The target is the CRISPR-associated exonuclease Cas4 from Bacteroidota.

Target sequence: MHINATLINLYHICARECWLHANGIRMEHTSDTVYDGKLLHEMSYPLRADRHTEISLTAEFSNEIVLTGKVDFYDSKARTIHETKRSNKTAAAHEWQCKFYIWLFALNGIDDVQAILEYPKSRERTNIFLSEADSVYLSNTVDEVYHLLRSDLCPPRLDEKICKHCSYHDLCYSGEDLSSY

Starting minibinder sequence: SGENAERFLMLQVKFYRAAKRGDDKTMRKAGEEILELQESLEKKGIGDPKIAKFLVAVFKNMAKEFPDIKYISELVKILEEALKRALEAAKQ

This is the structural model for those sequences.
């Protein structure tokens, strides 16, 4: 089973969304996502536009689990990942995604990597580092995601305030209730 | 009812899993079942335009993931026509 940074991000938001995405139920092109993080990064760092360091990383986590990640902007000289997001509404999930990338570098023998998480619209910037405790948490999270994605049962609705603005809202809360009630 | 939306969801999952493993027979059967369910609901006048819109969005993304599977692109066109009919019916 391949577990990527997107699944780690979605798992921190909603297990149902993570499961749906992994099973091909994807709403990747909502109106709010017309500009991807790569385009936003290029607009924020014009002096670096000609020096893309894209890197793809793979790590064998177990006999059954392969971790994958594609980092669009890696500064190898500074050992820094640049991640740009449109909105800070799911900042915790964005931070775990950045930590997952750093962890992939460490699993590939590249230590002392950091990430810079930027929100250009709110002019926010956060430096992200990987601790020993973060590595333990990510190992446990990978196992939880693995077990989630092996299930043939769609996880229950989250039923939180964030669901009203989720791209999956109409699927989860249709007049015909998708939870089989 | 919520049962119909769940049936569409599980058929989409079956379709995707079959497409990903190269099981053309199971994939096409799931696609046929999706179209049969959509047609049945349309005939009863209880088709949901929001669900039809969701189906189109999901299968458009699948067509991008599997560009060599022409059946997926064909299914998208059929589902787009079904969505158009559902939206027109909702104006009445």
């Amino acid at each position: 089973m391949h577990i990527n940074a997107t699944l780690i991000n979605l798992y921190h938001i909603c297990a149902r969304e993570c499961w749906l995405h992994a099973n091909g139920i994807r709403m990747e092109h909502t109106s709010d996502t017309v500009y991807d993080g790569k385009l936003l990064h290029e607009m924020s760092y014009p002096l670096r536009a000609d020096r893309h360091t894209e890197i793809s990383l793979t790590a064998e986590f177990s006999n059954e689990i392969v971790l994958t990640g594609k980092v669009d902007f890696y500064d190898s000289k500074a050992r820094t990942i640049h991640e740009t997001k449109r909105s800070n509404k799911t900042a915790a999930a964005h931070e775990w995604q950045c930590k997952f990338y750093i962890w992939l570098f460490a699993l590939n023998g590249i230590d002392d990597v950091q990430a810079i998480l930027e929100y250009p619209k709110s002019r926010e910037r956060t430096n992200i580092f990987l601790s020993e405790a973060d590595s333990v948490y990510l190992s446990n999270t990978v196992d939880e995601v693995y077990h989630l994605l092996r299930s043939d049962l769609c996880p229950p609705r989250l039923d939180e305030k964030i669901c009203k603005h989720c791209s999956y809202h109409d699927l989860c809360y249709s007049g015909e209730d998708l939870s089989s009630y | 009812s919520g049962e119909n939306a769940e049936r569409f969801l599980m058929l989409q999952v079956k379709f995707y899993r079959a497409a990903k493993r190269g099981d053309d027979k199971t994939m096409r059967k799931a696609g046929e079942e999706i179209l049969e369910l959509q047609e049945s609901l349309e005939k009863k006048g209880i088709g949901d335009p929001k669900i039809a819109k969701f189906l189109v969005a999901v299968f458009k993304n699948m067509a991008k993931e599997f560009p060599d599977i022409k059946y997926i692109s064909e299914l998208v066109k059929i589902l787009e026509e079904a969505l158009k009919r559902a939206l027109e019916a909702a104006k009445q």

All structures and effects described here come from computation, and none has been measured in an experiment.

## Mutant 1: positions 13, 17 and 46

The binder receives Val13 to Gln, Arg17 to Phe and Ile46 to Val. In its first helix, Val13 rests against target Trp19, Asn23 and Ile25, while Arg17 hydrogen-bonds to Asn23 and forms a salt bridge with Asp152. Ile46, in a loop, has no steady contact.

The mutant is predicted to bind much more weakly, and the starting design remains the parent. No reliable pose emerges. Phenylalanine cannot replace arginine's polar bonds, and glutamine brings an amide to a largely nonpolar site, so either could be responsible.

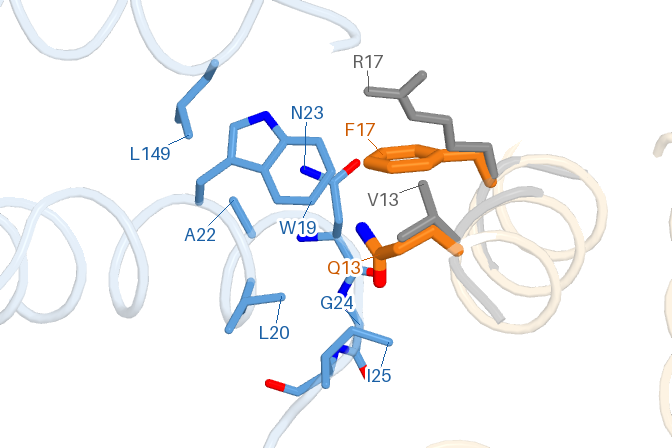
Arg17 to Phe and Val13 to Gln, laid onto the parent's pose near target Trp19, Asn23 and Ile25, with old side chains gray, new ones orange and target residues blue. Here and below, any dashes link polar atoms that lie close in one sampled model; the text follows the consensus of the predictions, so the two can differ.

## Mutant 2: positions 5, 46 and 54

Ala5 to Leu and Phe54 to Val accompany Ile46 to Val. Ala5, in the first helix, touches target Leu178; Phe54, in the third, lies against Ile25, Met27, Tyr168 and Leu171.

Predicted binding is tighter, and this mutant becomes the parent. Leu5 reaches target Leu171 and Cys172, Val54 meets Met27, Asp170 and Leu171, and Val46 grazes Tyr181. Leucine plausibly buries more nonpolar surface than alanine, though its contribution is not isolated.

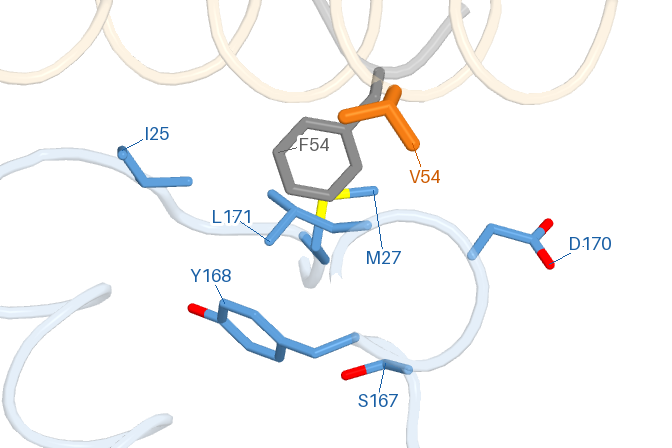
Phe54 to Val, with target Ile25, Met27, Asp170 and Leu171.

## Mutant 3: positions 4, 54 and 62

The mutations are Asn4 to Asp, Val54 to Phe and Met62 to Gln. Asn4 has no steady partner, Val54 touches target Met27, Asp170 and Leu171, and Met62 brushes Gly24.

This combination is predicted to bind more weakly and is dropped. Phe54 regains target Ile25, Gln62 hydrogen-bonds to the Gly24 backbone, and Arg17 to that of Ser151. However, the pose shifts and binder Val13 loses Ile25, so the new bonds may come at the expense of fit.

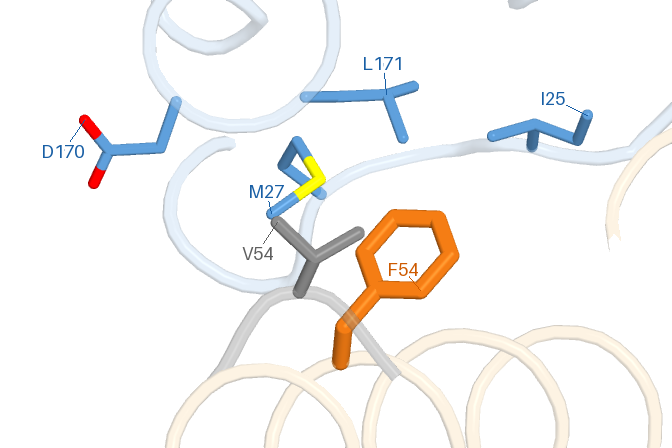
Val54 to Phe, with target Ile25, Met27, Asp170 and Leu171.

## Mutant 4: positions 1 and 4

Ser1 to Asp and Asn4 to His alter the binder's amino terminus, where Ser1 skims target Gly175 and Ser179 and Asn4 lacks a partner.

Predicted binding is essentially unchanged, so the parent stays. Asp1 makes a backbone-to-backbone hydrogen bond with target Gly175 and touches Leu178, which His4 also grazes. Contacts at an exposed chain end may be worth little.

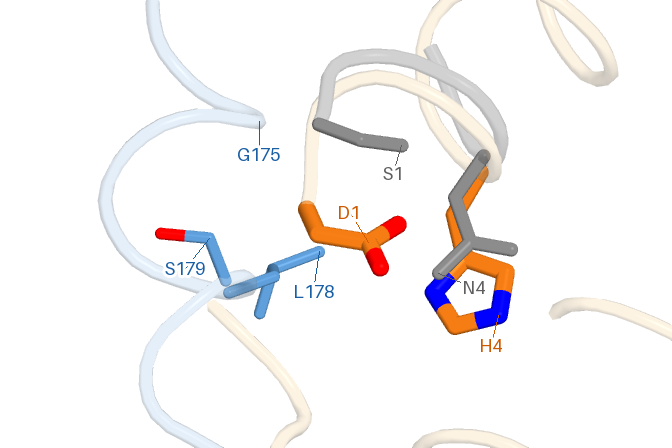
Ser1 to Asp and Asn4 to His, with the parent laid onto the new pose beside target Gly175, Leu178 and Ser179.

## Mutant 5: positions 5, 50 and 61

Here the binder carries Leu5 to Ser, Lys50 to Gln and Asn61 to Gly. Leu5 contacts target Leu171 and Cys172. In the third helix, Lys50 leans on target Asp170 and Asn61 hydrogen-bonds to the Arg26 backbone.

The mutant is predicted to bind about as tightly as the parent, which is retained. Gly61 loses contact, but Ser5 hydrogen-bonds to target Ser174 and Gln50 to Asp170. Binder Glu6 also pairs with target Arg16, and binder Asp48 bonds to the Gly175 backbone. These polar gains probably offset the losses.

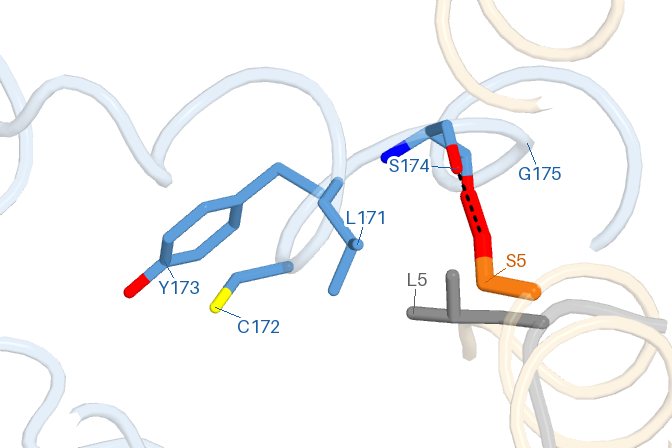
Leu5 to Ser, with target Leu171, Cys172 and Ser174.

## Mutant 6: positions 1, 5 and 16

Ser1 to Leu and Leu5 to Phe join Tyr16 to His. Ser1 lies at the fringe and Leu5 against target Leu171 and Cys172. Tyr16, in the first helix, covers target Asn23 and Gly24 and hydrogen-bonds to Arg26.

Much weaker binding is predicted, and the mutant is discarded. Leu1 finds no partner, and Phe5 trades target Cys172 for Ser174. His16 keeps Asn23 and Gly24 but loses the bond to Arg26, perhaps because it is too short.

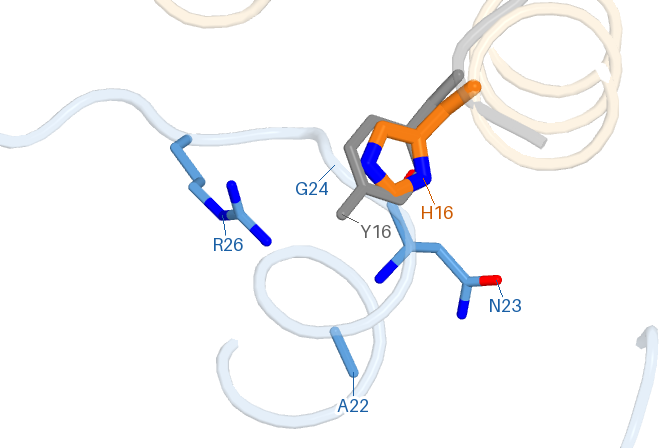
Tyr16 to His, with target Asn23, Gly24 and Arg26.

## Mutant 7: positions 5, 9 and 10

Leu5 to Phe, Leu9 to Phe and Met10 to Val all fall in the first helix. Next to Leu5, Leu9 nestles among target Leu20, Ile25 and Cys154, while Met10 just reaches Asp152.

The parent stands, as this mutant is predicted to bind far more weakly. Its placement is uncertain. Aromatic rings on successive turns may crowd the nonpolar patch, and valine favors a helix less than methionine does.

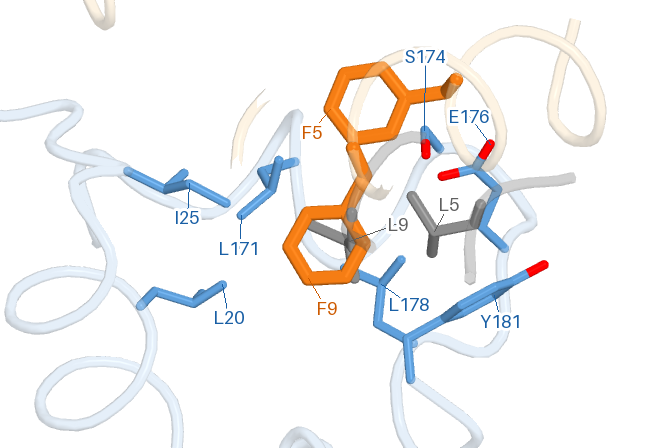
Leu9 to Phe and Leu5 to Phe, with target Leu20, Ile25 and Leu171.

## Mutant 8: positions 5, 9 and 45

Leu5 to Asn and Leu9 to Phe replace the same leucines on the target's nonpolar patch. Gly45 to Leu changes a loop residue with no steady contact.

Binding is predicted to weaken, and nothing is carried forward. Asn5 hydrogen-bonds to target Arg16 and the backbone of Leu171, Cys172 and Ser174. Phe9 touches Arg16, Leu20, Cys154 and Leu171, and Leu45 remains without a partner. Binder Met10 gains target Trp19, but Tyr16 loses its bond to Arg26. A ring at position 9 can evidently fit, though possibly by disturbing contacts farther along the helix.

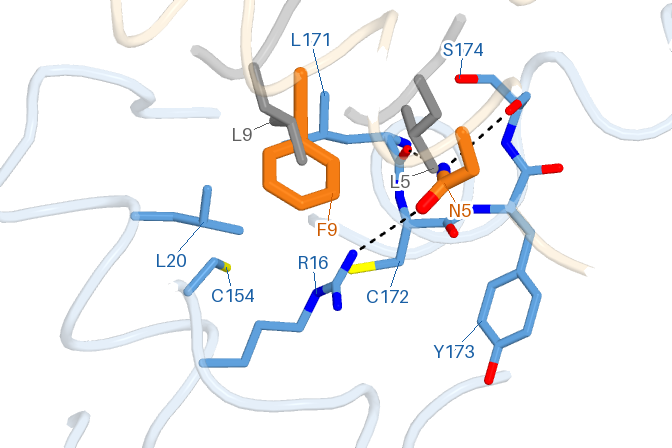
Leu5 to Asn and Leu9 to Phe, with target Arg16, Leu20, Cys154 and Leu171.

## Mutant 9: positions 1 and 12

Ser1 to Leu is paired with Gln12 to Trp. Ser1 lightly touches target Gly175 and Ser179, and Gln12, in the first helix, lies against Ile25.

The pair is predicted to bind much more weakly and is set aside. Leu1 grazes target Gly175 and Glu176. Trp12 covers Gly24 and Ile25 and hydrogen-bonds to the Asn23 backbone, while binder Val13 loses Ile25. The bulky indole may prevent its neighbors from seating well.

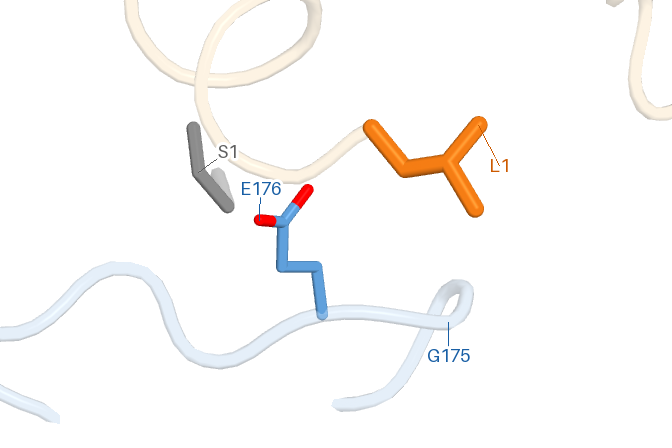
Ser1 to Leu, with the parent laid onto the new pose beside target Gly175 and Glu176.

## Mutant 10: positions 5, 45 and 62

This mutant combines Leu5 to Ile, Gly45 to Ser and Met62 to Ile. Leu5 touches target Leu171 and Cys172, Gly45 has no partner, and Met62 brushes Gly24.

No appreciable change in binding is predicted, and the parent is kept. Ile5 holds only Leu171, binder Glu6 gains a salt bridge to target Arg16, and positions 45 and 62 behave as before. The small loss and gain may cancel.

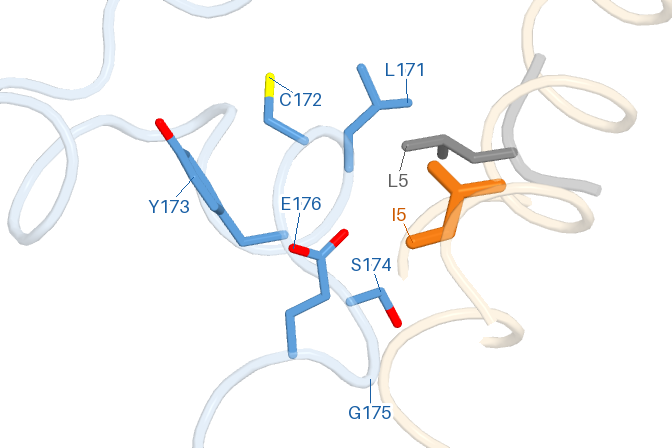
Leu5 to Ile, with target Leu171 and Cys172.

## Mutant 11: positions 13, 48 and 62

Val13 to Tyr and Asp48 to Tyr come with Met62 to Ile. Val13 sits against target Trp19, Asn23 and Ile25; loop residue Asp48 skims Leu178, as Met62 does Gly24.

Predicted binding is far weaker, leaving the parent in place. Tyr13 exchanges target Ile25 for Asp152, and binder Arg17 loses its hydrogen bond to Asn23, although Gln12 gains one to that residue's backbone. Tyr48 and Ile62 stay peripheral. The likeliest cause is Tyr13 intruding on the site used by Arg17.

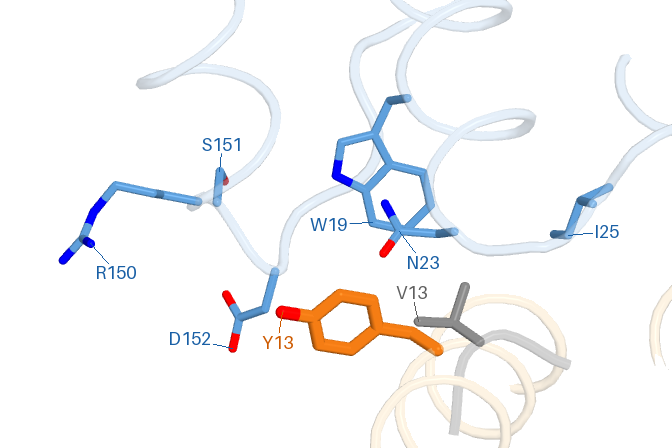
Val13 to Tyr, with target Trp19, Asn23, Ile25 and Asp152.

## Mutant 12: positions 16, 58 and 65

The mutations are Tyr16 to Ile, Val58 to Glu and Glu65 to Asp. Tyr16 hydrogen-bonds to target Arg26. From the third helix, Val58 touches target Ile25 and Glu65 forms a salt bridge with Arg26.

The mutant is predicted to bind much more weakly and is not kept. It has no dependable pose. Isoleucine lacks tyrosine's hydroxyl, glutamate puts a charge beside a hydrocarbon, and aspartate shortens the reach to Arg26; any of these could contribute.

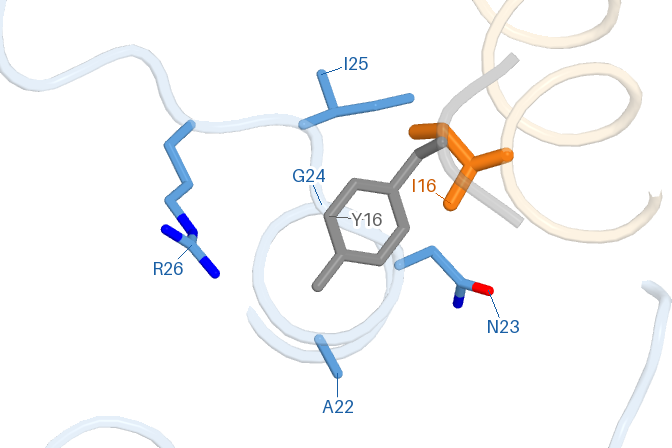
Tyr16 to Ile, with target Asn23, Gly24, Ile25 and Arg26.

## Mutant 13: positions 12, 26 and 41

Gln12 to Leu changes a residue touching target Ile25. Thr26 to Ala and Leu41 to Phe lie in the binder's second helix, without steady target contacts.

This mutant is predicted to bind more tightly and becomes the parent. Leu12 remains on target Ile25, and binder Val46 now settles against Leu178. Leucine is a natural nonpolar partner for isoleucine, although Ala26 and Phe41, still off the interface, could help through the binder's fold.

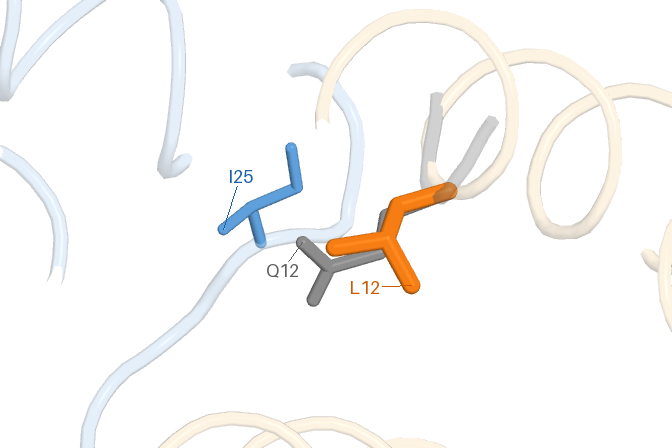
Gln12 to Leu, with target Ile25.

## Mutant 14: positions 1 and 44

Ser1 to Thr and Lys44 to Met affect marginal contacts: Ser1 with target Gly175 and Ser179, and Lys44, in the second helix, with Tyr181.

Predicted binding is much weaker, so the parent continues. Thr1 keeps the same light contacts, Met44 has none, and binder Val46 loses target Leu178. These modest differences do not explain so large an effect.

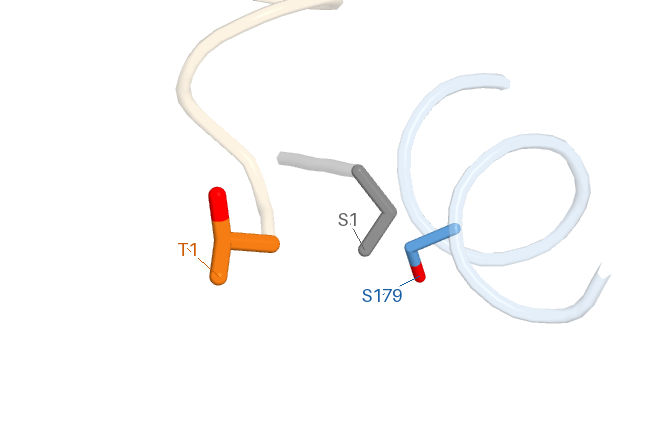
Ser1 to Thr, with the parent laid onto the new pose beside target Ser179.

## Mutant 15: positions 50 and 54

Lys50 to Gln and Val54 to Trp are a turn apart in the third helix. In this parent, Lys50 touches target Asp170 and forms a salt bridge with Asp177, while Val54 contacts Asp170 and Leu171.

Tighter binding is predicted, making this the new parent. Trp54 lies against target Met27 and Leu171 and hydrogen-bonds to Ser174, whereas Gln50 only grazes Asp170. Binder Leu9 gains target Cys154, and binder Asp48 is no longer near the like-charged Asp177. The indole probably suits this site by supplying both nonpolar surface and a hydrogen-bond donor, which phenylalanine lacks, but the two mutations are not separated.

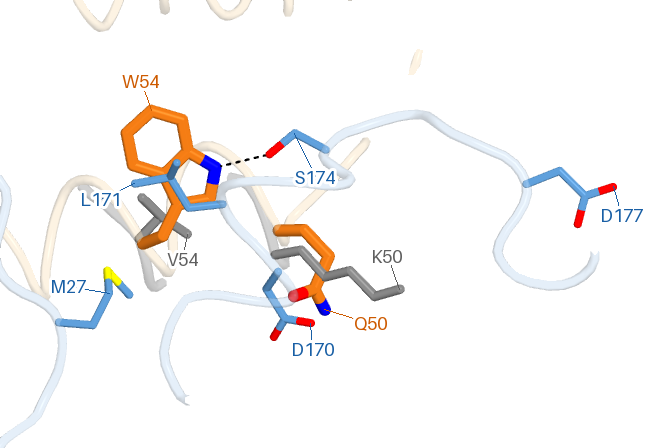
Val54 to Trp and Lys50 to Gln, with target Met27, Asp170, Leu171, Ser174 and Asp177.

## Mutant 16: positions 6, 50 and 58

The binder takes Glu6 to Ala, Gln50 to Leu and Val58 to Leu. Glu6 has no steady partner, Gln50 grazes target Asp170, and Val58 rests on Ile25.

The mutant is predicted to bind far more weakly and is dropped. Ala6 touches target Glu176, Leu50 loses contact, and Leu58 extends to Arg26. The pose shifts, bringing new contacts elsewhere but separating binder Leu5, Leu9 and Asn61 from target Cys172, Cys154 and Arg26, respectively. The longer side chain at 58 may lever the binder out of position.

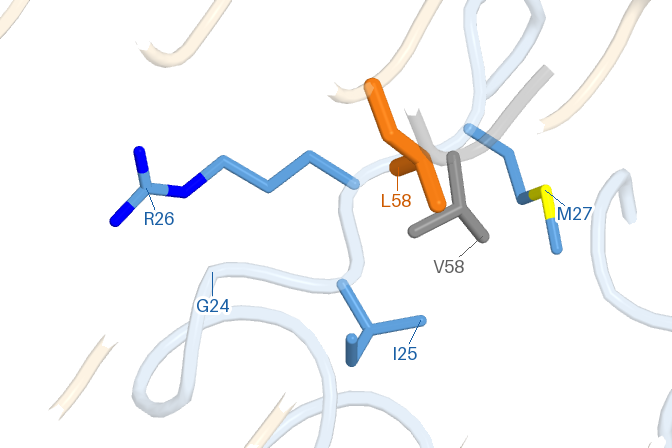
Val58 to Leu, with target Ile25, Arg26 and Met27.

## Mutant 17: positions 9, 13 and 58

Leu9 to Tyr and Val13 to Ser accompany Val58 to Leu. Leu9 touches target Leu20, Cys154 and Leu171; Val13 touches Trp19 and Asn23, and Val58 touches Ile25.

Much weaker binding is predicted, and the parent is unchanged. No convincing pose is found. Hydroxyl groups may be poorly suited to these largely nonpolar sites, and Leu58 could add crowding.

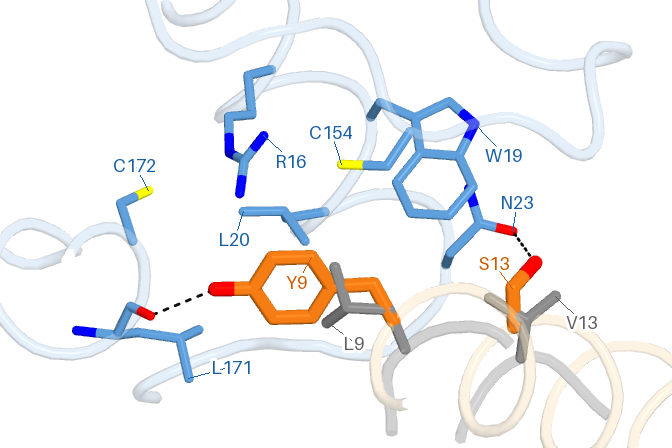
Leu9 to Tyr and Val13 to Ser, with target Trp19, Leu20, Asn23, Cys154 and Leu171.

## Mutant 18: positions 5, 12 and 17

Leu5 to Tyr, Leu12 to Ile and Arg17 to Tyr span the first helix. Leu5 contacts target Leu171 and Cys172, Leu12 contacts Ile25, and Arg17 bonds to Asn23 and Asp152.

These mutations are predicted to weaken binding greatly and are not adopted. The binder cannot be placed reliably. Loss of the arginine's charge and added bulk at position 5 are both plausible causes.

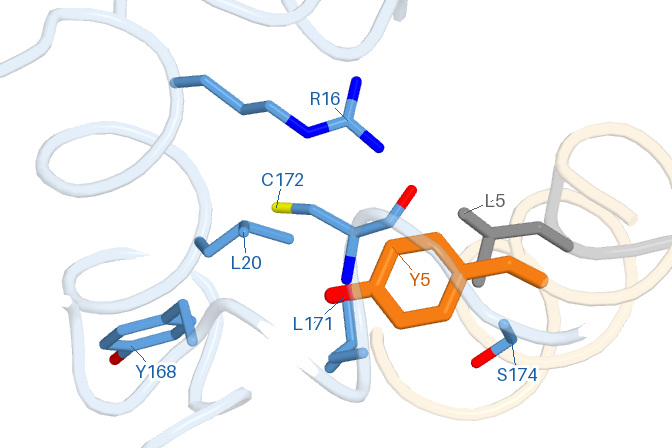
Leu5 to Tyr, laid onto the parent's pose near target Leu171, Cys172 and Ser174.

## What the predictions favor

Mutant 15 is the best design, predicted to bind much more tightly than the start. It carries Ala5 to Leu, Gln12 to Leu, Thr26 to Ala, Leu41 to Phe, Ile46 to Val, Lys50 to Gln and Phe54 to Trp.

Final sequence: SGENLERFLMLLVKFYRAAKRGDDKAMRKAGEEILELQESFEKKGVGDPQIAKWLVAVFKNMAKEFPDIKYISELVKILEEALKRALEAAKQ

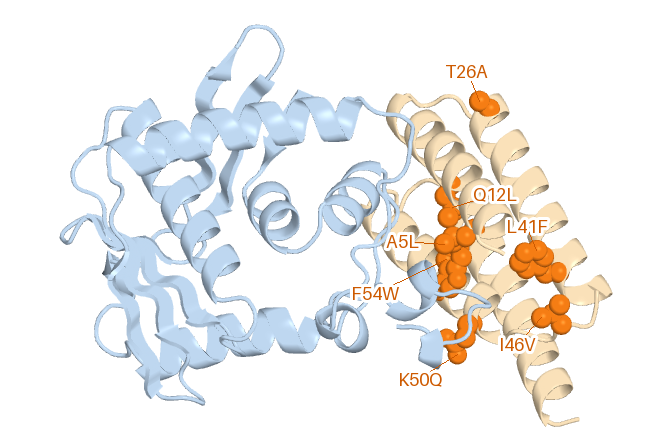
The final complex, with the target pale blue, the binder pale orange and side chains that differ from the start as orange spheres.

The binder's first and third helices carry the interface. The predictions favor aliphatic side chains of moderate size at its center: Leu5 and Leu9 on the target's Leu20, Cys154, Leu171 and Cys172, Leu12 and Val58 on Ile25, and Val13 against Trp19 and Asn23. Position 5 also tolerates isoleucine or serine in the combinations tried. Position 54 suits tryptophan, which covers target Met27 and Leu171 while bonding to Ser174.

Around this center, the predictions favor keeping binder Arg17 for target Asn23 and Asp152, and binder Tyr16 and Glu65 for target Arg26. Binder Asn61 bonds to the Arg26 backbone but appears more replaceable.

They disfavor aromatic residues at binder positions 5, 9, 12, 13 and 17, anything tried in place of Val58, and extra hydrogen bonds gained at the cost of the established fit. Each of these substitutions comes with other mutations, so the warnings about individual positions remain inferences.